# Editing a minibinder against a Vibrionaceae DUF2059 protein

The target is a DUF2059 domain-containing protein from Vibrionaceae.

Target sequence: MKCLNQTITLLIVLFSVNSWAGSHEDAAHELMDAMELNQLMSETIDSMLTMQLQSNPQLQPFESTMREFFATYMSGESLRDSFVELYMSAYTERELREITAFLKTPTGKKSIRLTPMLTAQGAAIGQQRVMENAHILEQMIREESERIKQLQGK

Starting binder sequence: MTPEELEREIRRARRANDLQAASRLMFEAIRQLINAVKEGDRERERKARRLIAMAAGGVIKALL

Here is the predicted structure of the unmutated complex.
Amino acid sequence: MKCLNQTITLLIVLFSVNSWAGSHEDAAHELMDAMELNQLMSETIDSMLTMQLQSNPQLQPFESTMREFFATYMSGESLRDSFVELYMSAYTERELREITAFLKTPTGKKSIRLTPMLTAQGAAIGQQRVMENAHILEQMIREESERIKQLQGK
Amino acid sequence: MTPEELEREIRRARRANDLQAASRLMFEAIRQLINAVKEGDRERERKARRLIAMAAGGVIKALL
Repeated sequence: MKCLNQTITLLIVLFSVNSWAGSHEDAAHELMDAMELNQLMSETIDSMLTMQLQSNPQLQPFESTMREFFATYMSGESLRDSFVELYMSAYTERELREITAFLKTPTGKKSIRLTPMLTAQGAAIGQQRVMENAHILEQMIREESERIKQLQGK
Repeated sequence: MTPEELEREIRRARRANDLQAASRLMFEAIRQLINAVKEGDRERERKARRLIAMAAGGVIKALL
């Protein structure tokens, strides 16, 4: 009775360890789904090909070849395991599940759609702010350079 | 554009997370591969394959 229970406990622990490592991986897979990785890559591939084929007639005879290559080697499906490993190296299981839970909310889905635009507009705001005040930075640098020269006895 | 110029432009696009530039440069590298195959130039084929891969990495990087 006690020996059998110890054997069962050891087997349960071994399965739990394997399941625990698998649960971190499962959380990363769920995050890839919540990010819509397959759709993101499919839409990116289609957009790139459409734009480049219109701009580069030399590429047109190779459209199906390039589509097959991208679908095989650059699709969300083909990249998934590598992205799972990448995100597991950066986040714990709990953190992956927290991100996923947020991305499944209506606000999380909105953030996926809006973040690229907001990031670009935020960069433009920062660029404009610095451009408008670059003369102040130039003056600050000139004054500090003179101070440094005086401290060097020059 | 030479392969060396293309490599520098790809590295610039990757540092900037510039999706549009990385995409454009990837297809320029594909064009260089097509031309190298037509000319039977094995060295240019090898360079073009490497540049395609670098630019594709830039596309993925800019998406994430």

Every structure and binding outcome here is a computed prediction, and none has been measured.

## Around the target's M48 and M74

If the binder carries Q20Y, S23R and F27H, all in helix 2, does its binding get stronger?

Result: No, it is predicted to be far weaker than that of the starting design, which remains the reference. Binder F27 normally nestles among target M48, L49, Q52, L59, M66 and F70, while S23 rests on target M48 and Q20 has no steady partner. The mutant cannot be placed confidently, plausibly because histidine and arginine are too polar for this greasy patch.

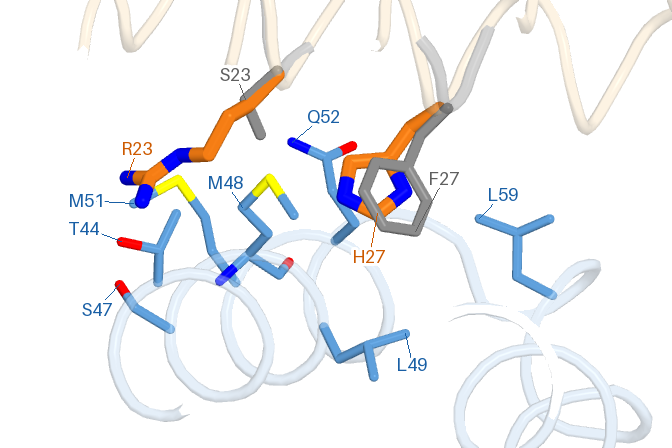
F27H and S23R overlaid on the reference pose near target M48, L49 and Q52, with old side chains gray, new ones orange and target residues blue. The close-ups each come from a single predicted structure, whose polar contacts are dashed; the text counts only contacts that most of the models share.

Do R14A, S23M and R42E together help or harm binding?

Result: They harm predicted binding severely, leaving no reliable pose. Of these binder positions, only S23 steadily touches the target, at M48. Methionine may be too bulky there, though losing arginines from helices 1 and 3 could also matter.

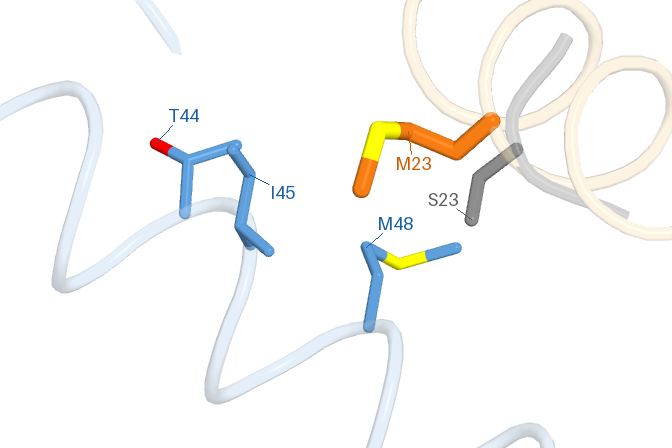
S23M beside target T44, I45 and M48.

Is the binder improved by R24M and A56T?

Result: It appears not; predicted binding worsens. Binder R24 only grazes target Q52, whereas A56, in helix 3, lies against target M74. Branched threonine might crowd that contact, but the mutant's placement is too uncertain to tell.

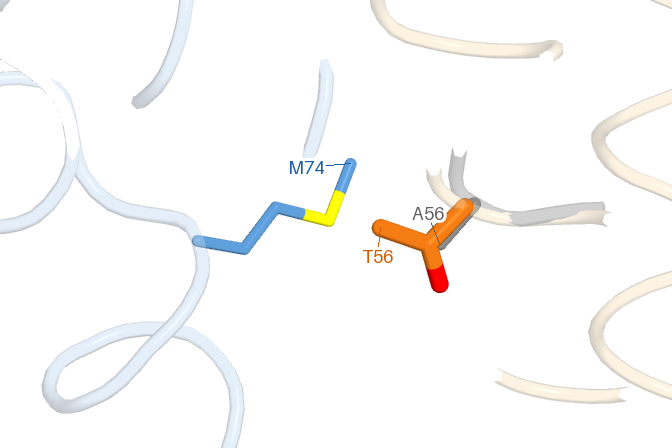
A56T beside target M74.

## Helix 3 and the hydrophobic centre

With M54E and L63A, does the binder become less sticky toward the target?

Result: No, it is predicted to become stickier, and this mutant is now the reference. Binder position 54 makes no steady contact before or after. Shortening L63 gives up target L40 and M41 but keeps T44. Meanwhile binder L64 gains target L37 and L40, and binder M26 gains target M74, although some packing on target M48 and F83 is lost. A smaller side chain may let the binder's tail settle more comfortably, but M54E could share the credit.

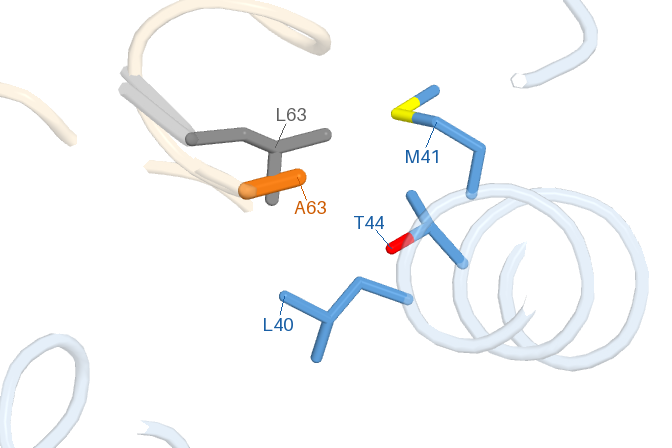
L63A beside target L40, M41 and T44.

Are R31Q and A56K worth keeping for binding purposes?

Result: No, modelled binding declines sharply, and no dependable complex emerges. In the reference, binder R31 hydrogen-bonds to target N56 and leans on Q58, while binder A56 meets target M74. Glutamine shortens the reach at 31, and lysine puts a long, charged chain where a methyl group fits; either could be costly.

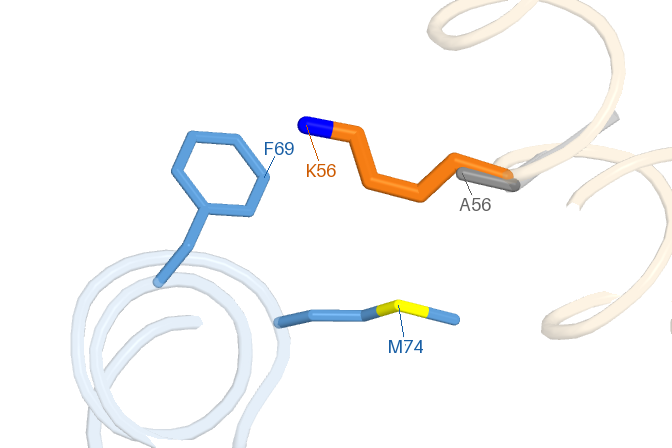
A56K overlaid on the reference pose near target F69 and M74.

What do you predict F27M, R31W and I60M do to complex formation?

Result: It is predicted to be strongly disfavoured. Binder M27 keeps most of the ring's partners but loses target M66. W31 lies on target Q58 and L59 without the hydrogen bond to N56, and binder N35 loses its bond to target Q58. M60 adds target M41 and F83, yet binder M26 and A56 part from target M74. The new packing apparently fails to repay the losses.

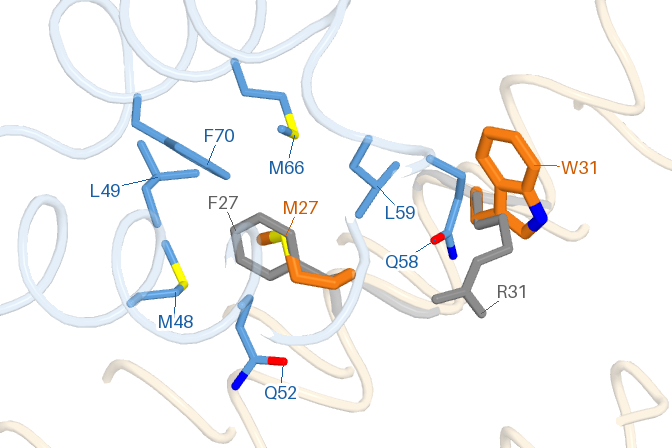
F27M and R31W among target M48, Q58, L59, M66 and F70.

If the binder carries M26V and I34F, does it hold the target more tightly?

Result: No, its hold is expected to weaken greatly, and the bound arrangement becomes uncertain. Binder M26 spans target M48, F70 and M74, and binder I34 meets target F62. Both replacements are hydrophobic, which suggests a problem of shape: valine may fall short, or phenylalanine may crowd its neighbours.

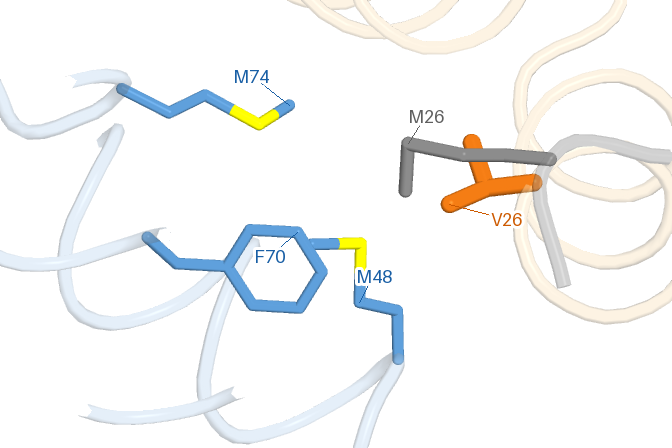
M26V overlaid on the reference pose near target M48, F70 and M74.

Plainly put, do R24F, I30H and L64H help or harm?

Result: They do great harm to predicted binding, with no convincing pose. Binder R24 is marginal to the interface, but I30 contacts target M66, and the terminal L64 sits among target L37, L40, M41 and F83. Polar histidine is probably a poor substitute in these oily surroundings.

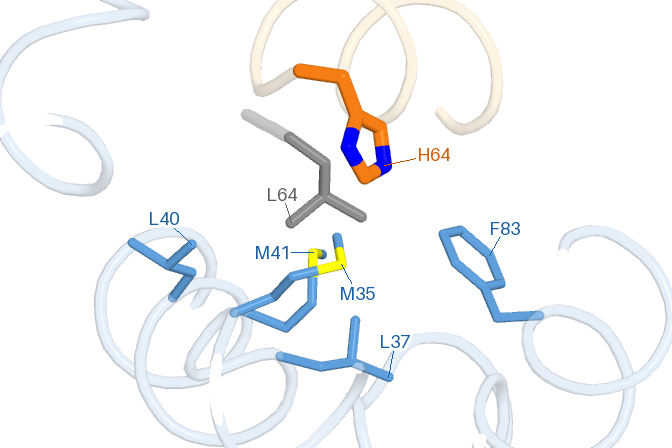
L64H overlaid on the reference pose near target L37, L40, M41 and F83.

## The polar edges of the site

Do S23Q and R24K make this a better binder?

Result: It appears not; computed binding worsens. Binder Q23 presses on target M48, which serine only brushes in the reference, and K24 skims target Q52 as arginine does. Farther along helix 2, N35 loses its hydrogen bond to target Q58. These small shifts do not clearly explain the decline.

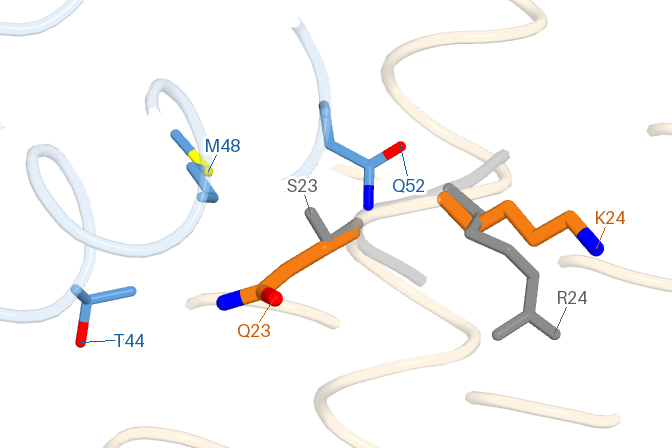
S23Q and R24K beside target T44, M48 and Q52.

With F27M, N35V and K38R, is the binder less sticky?

Result: Yes, it is predicted to be much less sticky. Methionine at binder position 27 again misses target M66, and now L49 too. V35 cannot keep the hydrogen bond to target Q58, and R38 loses lysine's faint touch on that residue. Binder S23 gains target M48, but A56 leaves target M74. Incomplete filling of the phenylalanine's pocket is a likely contributor.

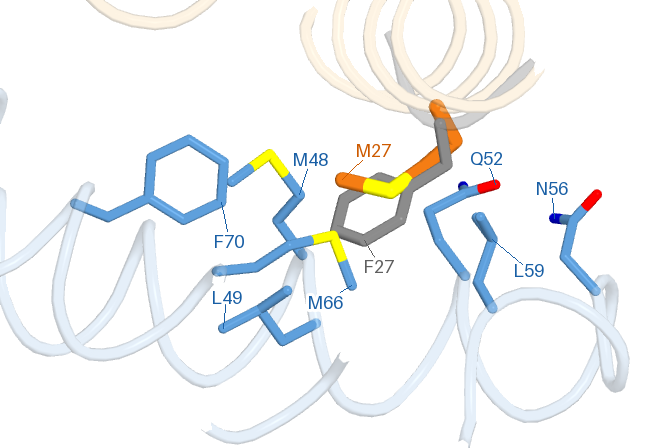
F27M among target M48, L49, L59, M66 and F70.

If Q20E and R31K are adopted, do they earn their place?

Result: Yes, predicted binding improves, and the mutant becomes the reference. Binder K31 preserves the hydrogen bond to target N56 and the contact with Q58, and adds packing against N56 and L59. Binder N35 loses its bond to target Q58, so that bond seems dispensable. Lysine's slim chain and charged tip may suit this border between greasy and polar surface, though binder E20, still without a steady contact, could contribute through charge.

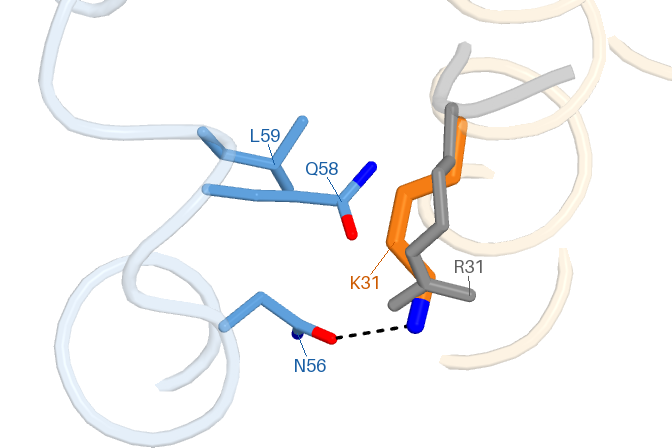
R31K beside target N56, Q58 and L59.

How do you expect L19N and A63S to affect complex formation?

Result: It is predicted to be disfavoured. Binder position 19 just skims target T44 either way. S63 forms a hydrogen bond to that threonine, but binder L64 loses target L40 and M41, and binder M26 loses target M74. A new hydrogen bond replaces bonds to water, so it may gain too little to offset lost packing.

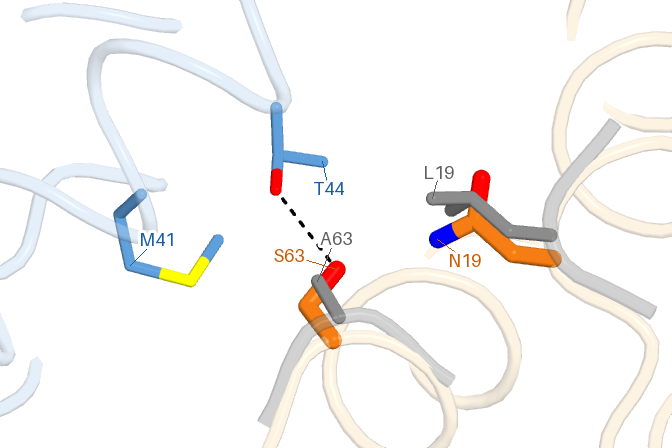
A63S and L19N beside target M41 and T44.

If the binder carries K31S and N35L, does binding strengthen?

Result: No, it is predicted to weaken greatly. Binder S31 loses the hydrogen bond to target N56 and hardly reaches Q58 and L59, while L35 gives up only a glancing contact with target Q58. The loss of lysine's reach looks the likelier cause.

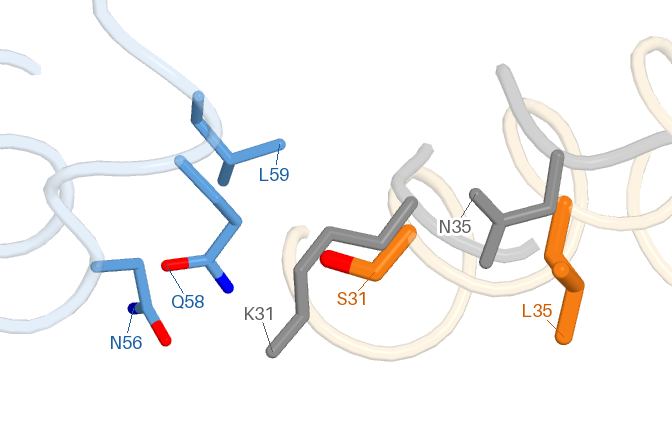
K31S and N35L beside target N56, Q58 and L59.

Does combining I30V, K31A and V59I help or harm binding?

Result: It harms modelled binding badly, and the pose is unresolved. In the reference, binder I30 meets target M66, K31 bonds to target N56, and V59 touches target M74. Alanine cannot supply that bond, and removing a carbon at 30 while adding one at 59 may further disturb the fit.

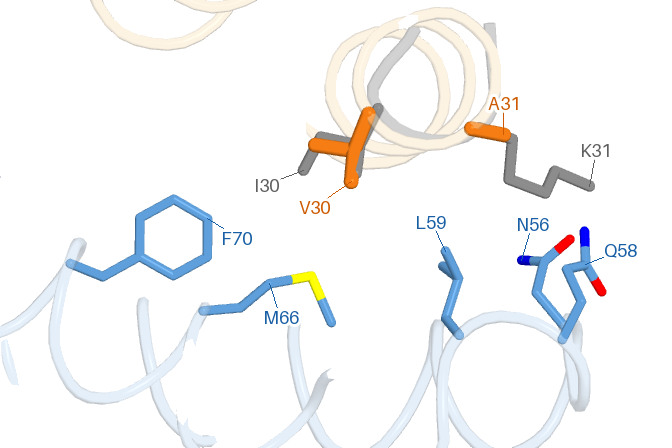
K31A and I30V near target N56, Q58, L59 and M66.

## The helix 2 face and its surroundings

Is the binder improved by F27E and I60V?

Result: It appears not; predicted binding is far worse, with no trustworthy placement. Glutamate at binder position 27 would bring a charge into a largely nonpolar pocket, which is usually expensive. Valine also shortens binder I60, which reaches target M41, M74 and L79 in the reference.

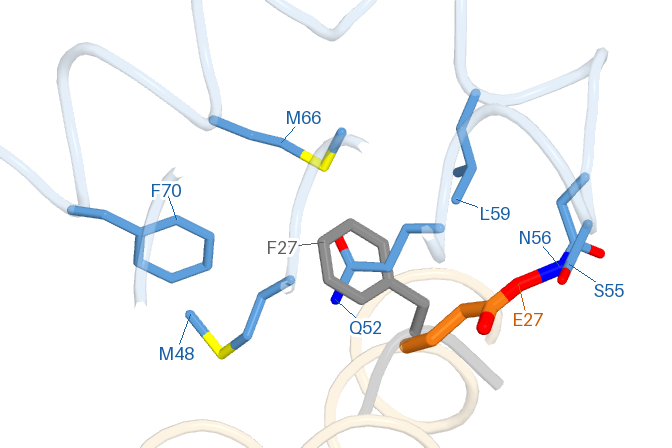
F27E among target M48, Q52, L59, M66 and F70.

With I34W and N35L, does the binder cling less well?

Result: Yes, it is expected to cling far less well, and no clear pose is found. Binder I34 rests on target F62, while N35 scarcely meets target Q58. As in the mutant containing I34F, an aromatic ring may be too large here, although neither mutant tests that edit alone.

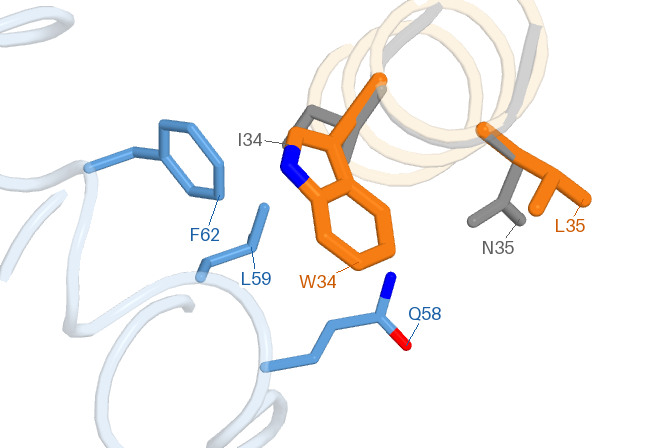
I34W and N35L overlaid on the reference pose near target Q58, L59 and F62.

Are E20L, F27Y and A63K worth adopting for binding?

Result: No, predicted binding falls steeply, and the complex cannot be modelled with confidence. Binder E20 has no steady contact to lose. Tyrosine adds a hydroxyl to the ring that fits between target M48, L59 and M66, and lysine replaces the small alanine facing target T44. Either could introduce unwelcome bulk and polarity.

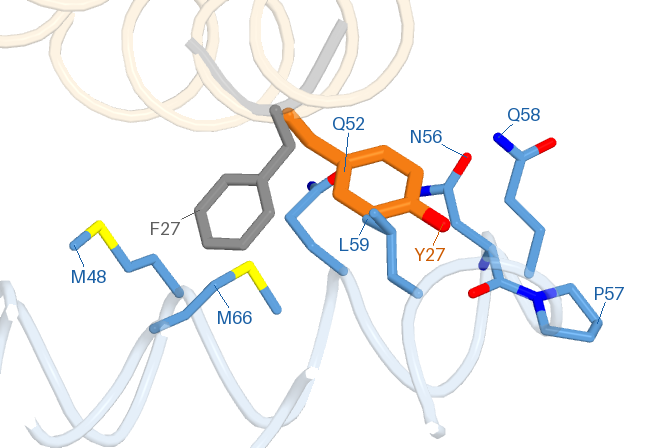
F27Y overlaid on the reference pose near target M48, Q52, L59 and M66.

What outcome do you predict for complex formation with R11E, A21G and A22V?

Result: It is predicted to be favoured, making this mutant the reference. Binder position 11 lies in helix 1, and 21 and 22 in helix 2. None steadily touches the target before or after, so contacts do not explain the gain. An effect on the binder's own packing or charge is possible.

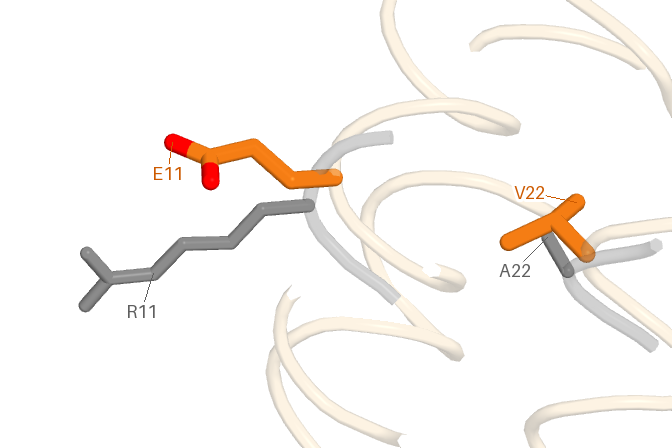
R11E and A22V, with no target residue close enough to be drawn.

If the binder carries N35S and A63M, does its binding get stronger?

Result: No, it is predicted to become much weaker. Binder S35 loses a light touch on target Q58. M63 reaches target L40 and M41 as well as T44, just as the original leucine does, while binder L64 loses target L37 and L40 and binder M26 loses target M74. This reverses the gains seen with M54E and L63A, suggesting that bulk at 63 interferes with packing elsewhere.

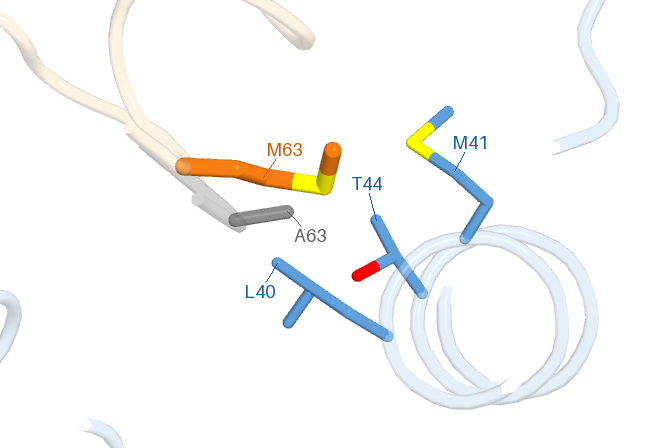
A63M beside target L40, M41 and T44.

## The interface as a whole

The best design carries R11E, Q20E, A21G, A22V, R31K, M54E and L63A. It is predicted to bind far better than the starting design, and its interface is modelled with confidence.

Final binder sequence: MTPEELEREIERARRANDLEGVSRLMFEAIKQLINAVKEGDRERERKARRLIAEAAGGVIKAAL

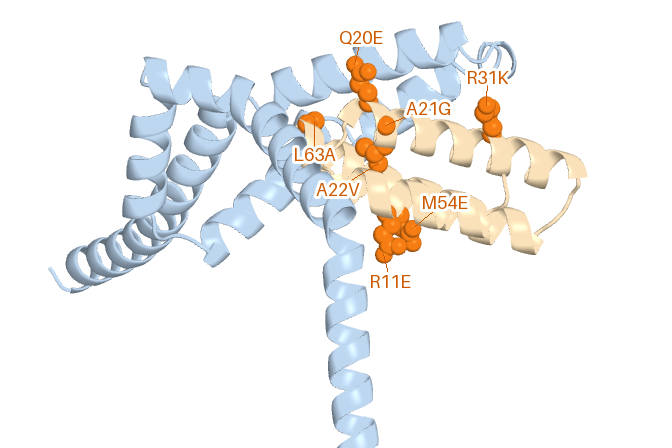
The final complex, with the target pale blue, the binder pale orange and side chains that differ from the start as orange spheres.

The predictions favour a binder that covers this target's methionine-rich surface with closely sized hydrophobic side chains. On helix 2, that means phenylalanine at 27 among target M48, L49, L59, M66 and F70, methionine at 26 across target M48, F70 and M74, and isoleucines at 30 and 34 against target M66 and F62. On helix 3, binder A56, V59 and I60 cover target M74, and the terminal L64 lies among target L37, L40, M41 and F83. Binder N17, never edited, adds a loop contact with target T119 and A120.

At the edges, the predictions favour a long hydrogen-bond donor at binder position 31, with lysine reaching target N56 in the best design, and small residues at 23, 56 and 63. They disfavour mutants that replace F27, enlarge those small residues, shorten 31, put an aromatic ring at 34 or bring polar groups to 30, 63 or 64. Because every mutant combines edits, each of these preferences is an inference from the overall pattern.